Changing a nanobody against a DUF7793 domain-containing protein from Adhaeribacter

The starting design is a nanobody (VHH) of 120 residues that sits against a largely helical face of this target, touching it with all three CDRs and part of the framework. Every structure and outcome here is a model's prediction, plausible but never checked by measurement.

The target, possibly one domain of the full protein: MAVIYFQNNYLTLYHHAAESLGHPVWTGFASGDEHRNSVLECVKLIQEEKPQLWLTDNRKMKAVRKADQDWFTQEIIPIMAASYLRKFAVLISEDIFNQMAVENIYQQTTKINNFEMKFFDNEALALAWLKQAAI

The starting nanobody: EVQLAESGGGLVEPGGSLRLSCAASGRTSNIINMGWGRQAPGKQRELVATIGEGGNAYYVDSVKGRFTISRDNAKNTVYLQMNSLKPEDTAVYYCNAVLLLRGLKLERSWGQGTQVTVSS

A model of the two together, with the target as the first chain:
């Protein structure tokens, strides 16, 4: 059963406790504190509920400012890498600038050996992949 | 407030080993990660290794396979085992703790640092 853990104008964050899954659904454009505080709600869920699986739904998410991308890479990636997360699926945004931002972040995450990250354009395929045992 | 006390730095020949320790005290219940950063002369401080309360570790590429971070949760202490040391590892090594505080504030505290010098 999915429960809304947090919601604002830019993020609806679901927690699927039975599947050990964190499931942020992003919409629109946020920057600075609006963006970073929304990300920190995800960190709070990661710390409190310790999910092993993550599905970030970026399909309706718009651009992410460069400064916010740098902040995420510097401050958030190490936290996620040291968490209980094992698999991190991304549903690719319709927005080209978001795709570019996520590609930049992905190149940083290829240096992390603690979890698998994979991109999808189909939610059913992402969920199927998340259910497979981590290798 | 969290206080971080480092020890274990020193002078070592290339290929040698050192083990750093960092004990956390004070209000440690808000700590979500502990780790090590380093600052070489004339460079910015960089993260080196991070460990979560569950023991999962993250390393930057330049130290993977040579450095091992570990944690003793009962003592609120982290260790950095540094093997196969190279001259480019010469830096002041800083312990750090990441705290998630009330009001959704993410803070990083740093220790005073311990010098590691790798030189023949």

Numbering runs sequentially along each chain and follows no antibody scheme. In CDR1, Ile32 rests on the target's Gln47 and Ile79. CDR2 puts Asn56 against target Ala82 and Tyr58 across Pro78, Ala81 and Ile112. From CDR3, Leu100, Leu104 and Leu106 together cover target Leu40, Glu41, Lys44 and Ile79, while Arg108 forms a salt bridge with Glu75. The framework adds Leu47 on target Pro78, with Asp61 and Lys64 at Lys111. Each mutant is made from, and compared with, the best design so far, which I'll call the template.

Predicted binding by the I32N+N33M mutant trails that of the template, here the starting design, by a long way. Both changes are in CDR1, where Ile32 lies on target Gln47 and Ile79, and Asn33 only grazes Pro78, Ile79 and Ala82. The mutant has no reliable placement, so there are no new contacts to read. Losing a hydrophobic contact or crowding the neighboring position could each explain it.

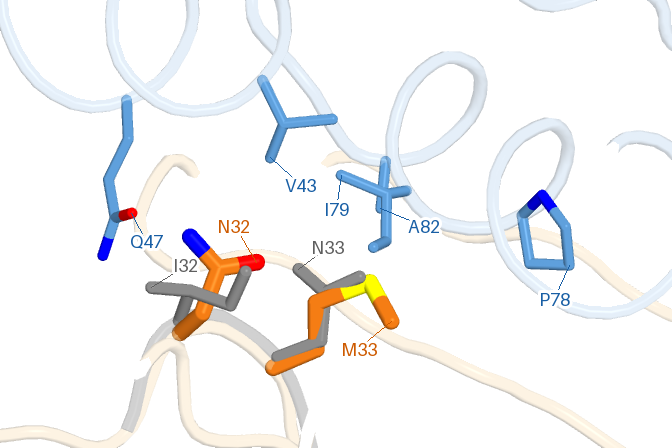
I32N+N33M near target Gln47, Pro78, Ile79 and Ala82, with old side chains in gray, new ones in orange and target residues in blue. Dashes in these pictures mark polar contacts in a single prediction; a bond that most other predictions lack is treated as absent in the text.

The complex with N56F+L99E is likely much tighter than with the template. Asn56 in CDR2 touches target Ala82 and hydrogen bonds to the backbone of Ser83. Phe56 gives up that bond but spreads over Ala82, Tyr84 and Arg86, a surface that plausibly suits a flat ring. Position 99 in CDR3 makes no lasting target contact as either residue. Elsewhere, binder Thr50 gains target Pro78 and Leu100 gains Val43, while Asp61 leaves Lys111. The ring is the more visible explanation, but the changes arrive together and neither can claim the credit. Both are carried forward as the new template.

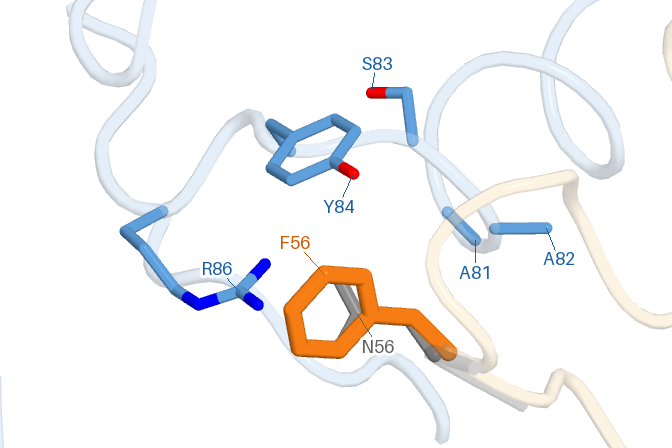
N56F with target Ala81, Ala82, Ser83, Tyr84 and Arg86.

If F56L+L106I is engineered into this binder, the target is expected to find it a far looser partner. In the template, Phe56 covers target Ala82, Tyr84 and Arg86, and Leu106 in CDR3 lies between Leu40 and Ile79. Both replacements are hydrophobic, yet the model cannot settle on a pose. One removes a ring and the other moves a branch closer to the backbone, so shape may be the trouble at either site.

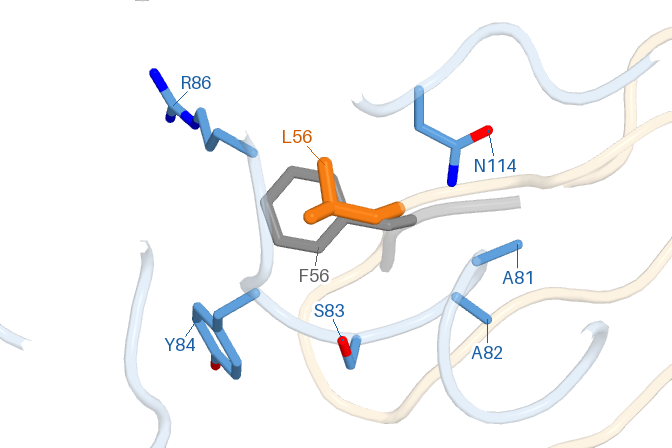
F56L with target Ala81, Ala82, Ser83, Tyr84, Arg86 and Asn114.

The computed outcome of G54R for engaging the target is a large loss. Gly54 in CDR2 just brushes target Tyr84, and the arginine version yields no trustworthy pose. Glycine allows backbone turns that other residues resist, so any side chain might strain this loop. A positive charge near target Arg86 could add to the problem.

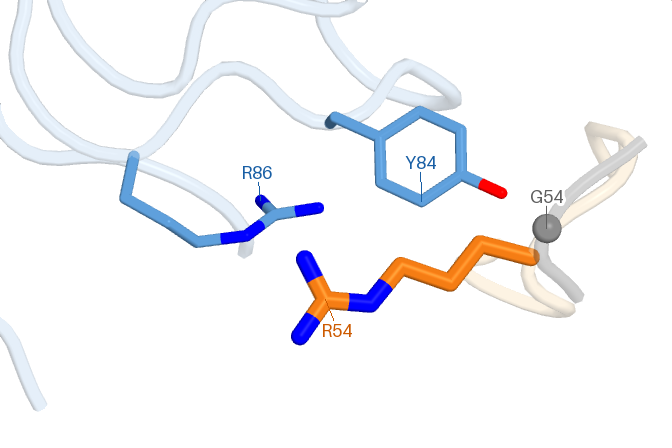
G54R beside target Tyr84 and Arg86.

With E53K in place, modelled binding is much weaker than for the template. Glu53 in CDR2 forms a salt bridge with target Lys50. The mutant cannot be placed with any certainty, but the natural inference is that reversing the charge turns an attraction into a repulsion between lysines.

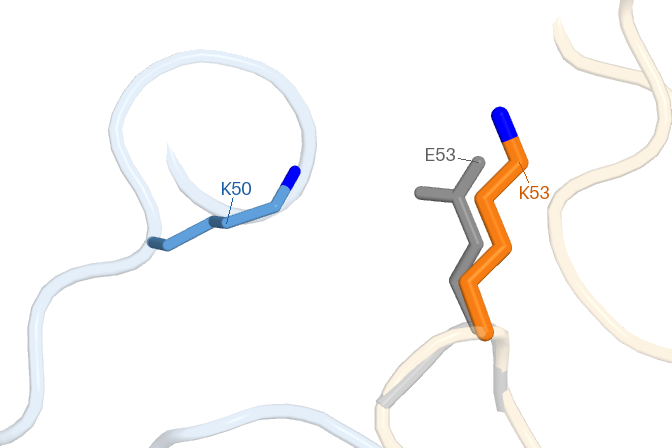
E53K and target Lys50, with the mutant laid onto the template's pose.

Predicted binding by the F56L mutant, this time without a second change, falls far behind that of the template. Leu56 still touches target Ala82 and Tyr84 but no longer reaches Arg86, and binder Asp61 returns to Lys111. Being hydrophobic is apparently not enough here, and the breadth and flatness of phenylalanine probably matter. This change could account for the earlier F56L+L106I result by itself, which leaves the effect of L106I unknown.

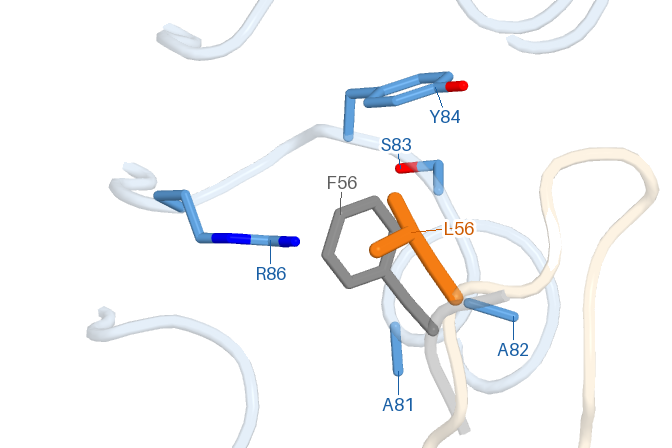
F56L against target Ala81, Ala82, Ser83, Tyr84 and Arg86.

The complex with A57L is likely far looser than with the template. Ala57 in CDR2 hydrogen bonds to target Asn114 through its backbone, something leucine could do equally well in principle. No dependable pose emerges, and the old contact does not explain why. My guess is that the larger side chain disturbs how the loop sits.

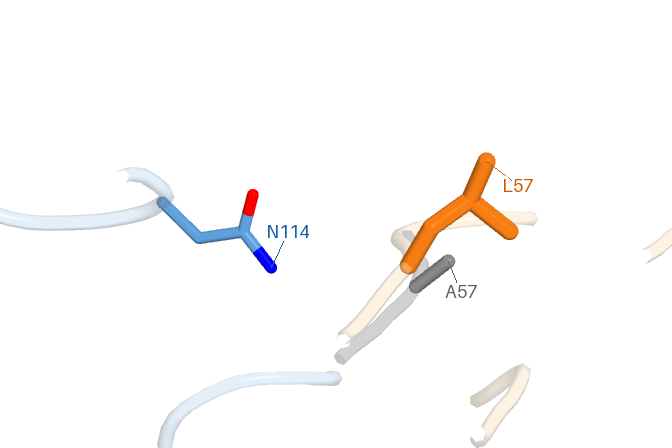
A57L next to target Asn114.

Put I32T into the binder and the target should find it a looser partner, going by the prediction. Threonine is branched like isoleucine, but shorter and more polar. It keeps the contact with target Gln47 and loses the one with Ile79. That suggests position 32 needs enough hydrophobic reach to touch both, which also fits the earlier result with asparagine there.

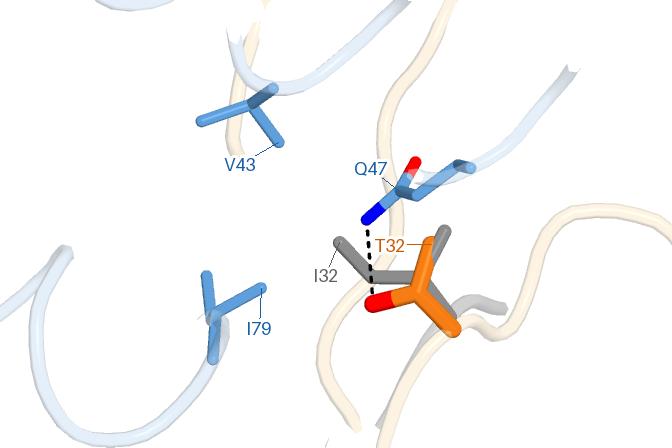
I32T with target Val43, Gln47 and Ile79.

For F56K+Y59E, the computed outcome is a loss of engagement. Lys56 keeps target Ala82, leaves Tyr84 and Arg86, touches Asn114, and hydrogen bonds to the backbones of Ser83, Leu85 and Asn114. Its CDR2 neighbor at position 59 stays out of regular contact before and after. Binder Asp61 regains Lys111, but the salt bridge from Glu53 to Lys50 disappears. The new hydrogen bonds seem not to repay what is given up, although Y59E may share the blame.

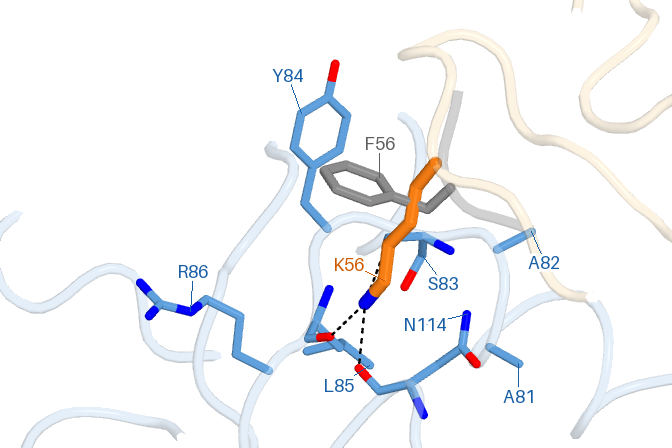
F56K among target Ala82, Ser83, Tyr84, Leu85, Arg86 and Asn114.

With N33Y in place, predicted binding is far weaker than for the template. Asn33 touches target Ile79 in this template, and Tyr33 does the same, so the contacts don't explain the drop. The ring finds no additional partner, and perhaps this spot against the target helix has little room for bulk.

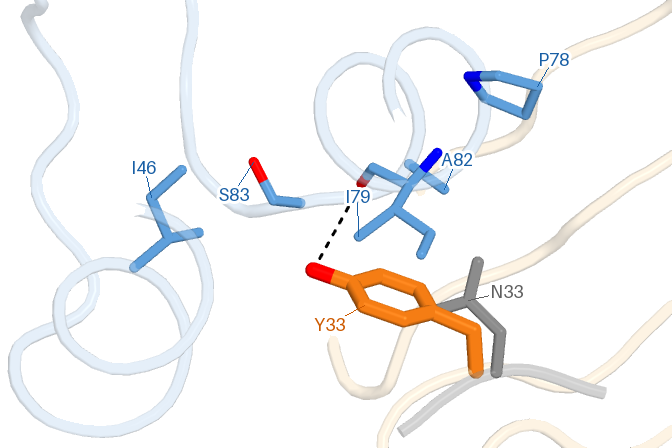
N33Y near target Ile46, Pro78, Ile79, Ala82 and Ser83.

Modelled binding by the I32Y+Y58L mutant lags well behind that of the template, by a large margin. It puts a bulky ring where Ile32 fits against target Gln47 and Ile79, and removes the ring with which Tyr58 spans Pro78, Ala81 and Ile112. The model finds no convincing arrangement. Either change could spoil a close fit, and this mutant cannot separate them.

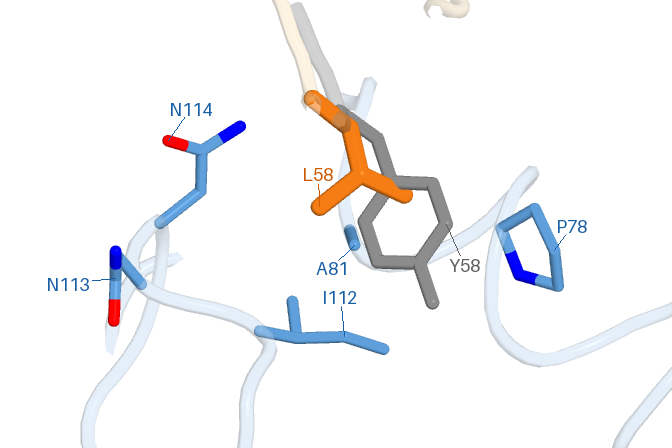
Y58L with target Pro78, Ala81, Ile112, Asn113 and Asn114.

The complex with G54L+F56Y is likely looser than with the template. Leu54 presses on target Tyr84, which glycine only skims. Tyr56 keeps Ala82 and Arg86 and adds a hydrogen bond to Arg86, but loses Tyr84. Binder Asp61 also gains contact and a salt bridge with Lys111. On paper this looks richer, so the contacts alone don't account for the result. Leucine may displace the ring from Tyr84 or strain the loop, or the added hydroxyl may be unwelcome.

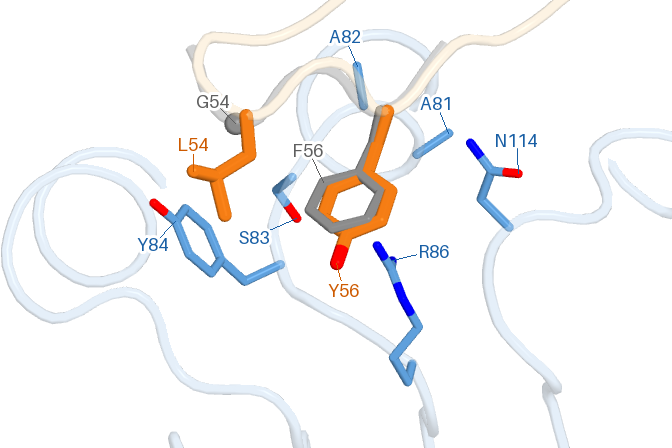
G54L+F56Y around target Ala82, Ser83, Tyr84 and Arg86.

If L104V is engineered into the binder, the target is expected to find it a tighter partner. Leu104 in CDR3 touches target Leu40, Glu41 and Lys44, while the shorter valine keeps only Leu40 and Glu41. Binder Asn33 also eases off Ile79. Lost contacts don't explain a gain, but a compact side chain may sit more comfortably on this helix while still covering Leu40. L104V is carried forward, joining N56F+L99E in the template.

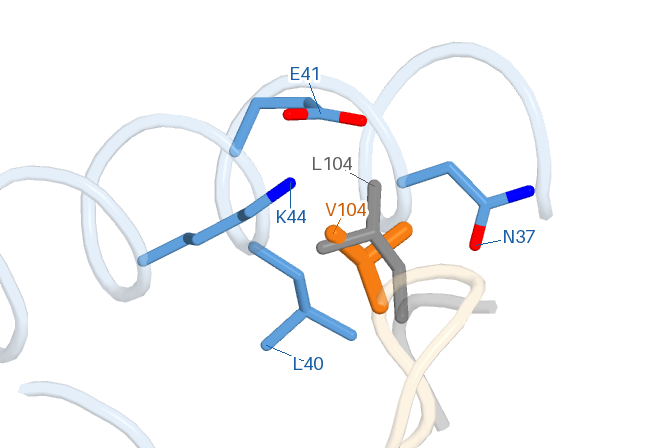
L104V against target Asn37, Leu40, Glu41 and Lys44.

The computed outcome of Y58Q is a large loss. Gln58 keeps target Ala81 and Ile112 and adds a hydrogen bond to Asn114, but lets go of Pro78. Binder Thr50 loses Pro78 too, while Asn33 picks up Ile79 and Phe56 picks up Ser83. Aromatic rings stack well on proline, and uncovering Pro78 probably costs more than the polar contact returns. The earlier mutant carrying Y58L is consistent with that.

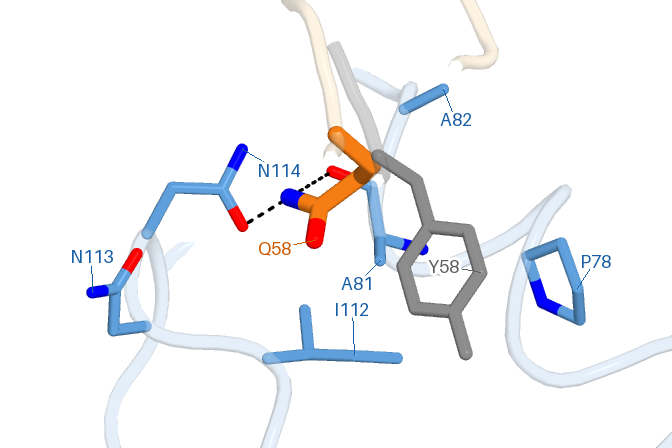
Y58Q with target Pro78, Ala81, Ala82, Ile112, Asn113 and Asn114.

With N33F+V104H in place, predicted binding is much weaker than for the template. Asn33 sits at the fringe of target Pro78, Ile79 and Ala82, and Val104 rests on Leu40 and Glu41. With rings at both positions, the pose becomes too uncertain to read. The result echoes N33Y, so bulk at position 33 is a suspect, but a larger, more polar histidine against Leu40 could also contribute.

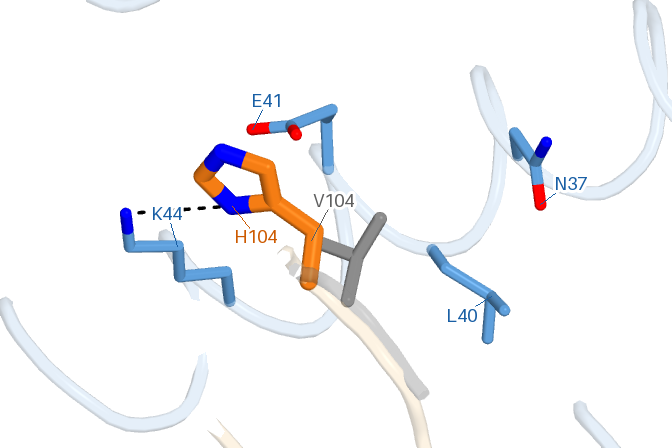
V104H near target Asn37, Leu40, Glu41 and Lys44.

The best design overall is N56F+L99E+L104V, which has a confidently modelled interface and is predicted to bind far better than the start.

Its sequence: EVQLAESGGGLVEPGGSLRLSCAASGRTSNIINMGWGRQAPGKQRELVATIGEGGFAYYVDSVKGRFTISRDNAKNTVYLQMNSLKPEDTAVYYCNAVELLRGVKLERSWGQGTQVTVSS

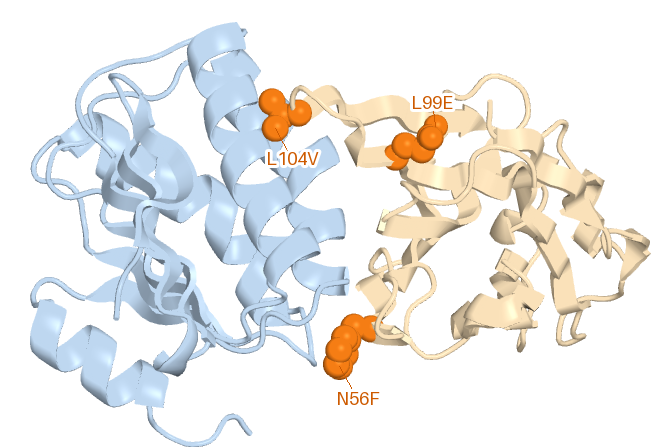
The whole final complex, with the target in pale blue, the binder in pale orange and the side chains that differ from the start as orange spheres.

The predictions favor a binder that covers the target's hydrophobic patches with closely fitted side chains. That means Phe56 over target Ala82 and Tyr84, Tyr58 across Pro78, Ala81 and Ile112, Ile32 reaching Gln47 and Ile79, and a compact Val104 on Leu40 and Glu41. Around these, an acidic residue at position 53 is favored opposite target Lys50. Binder Leu47, Thr50, Lys64, Leu100, Leu106 and Arg108 complete the modelled interface, though none is changed on its own, and the contribution of Glu99 remains unknown.

The predictions argue against bulk at binder positions 33, 54 and 57, a positive charge at 53, a shorter polar residue at 32, and giving up the ring at 56 or 58. In these models, extra hydrogen bonds do not make up for leaving target Pro78 or Tyr84 uncovered by those rings.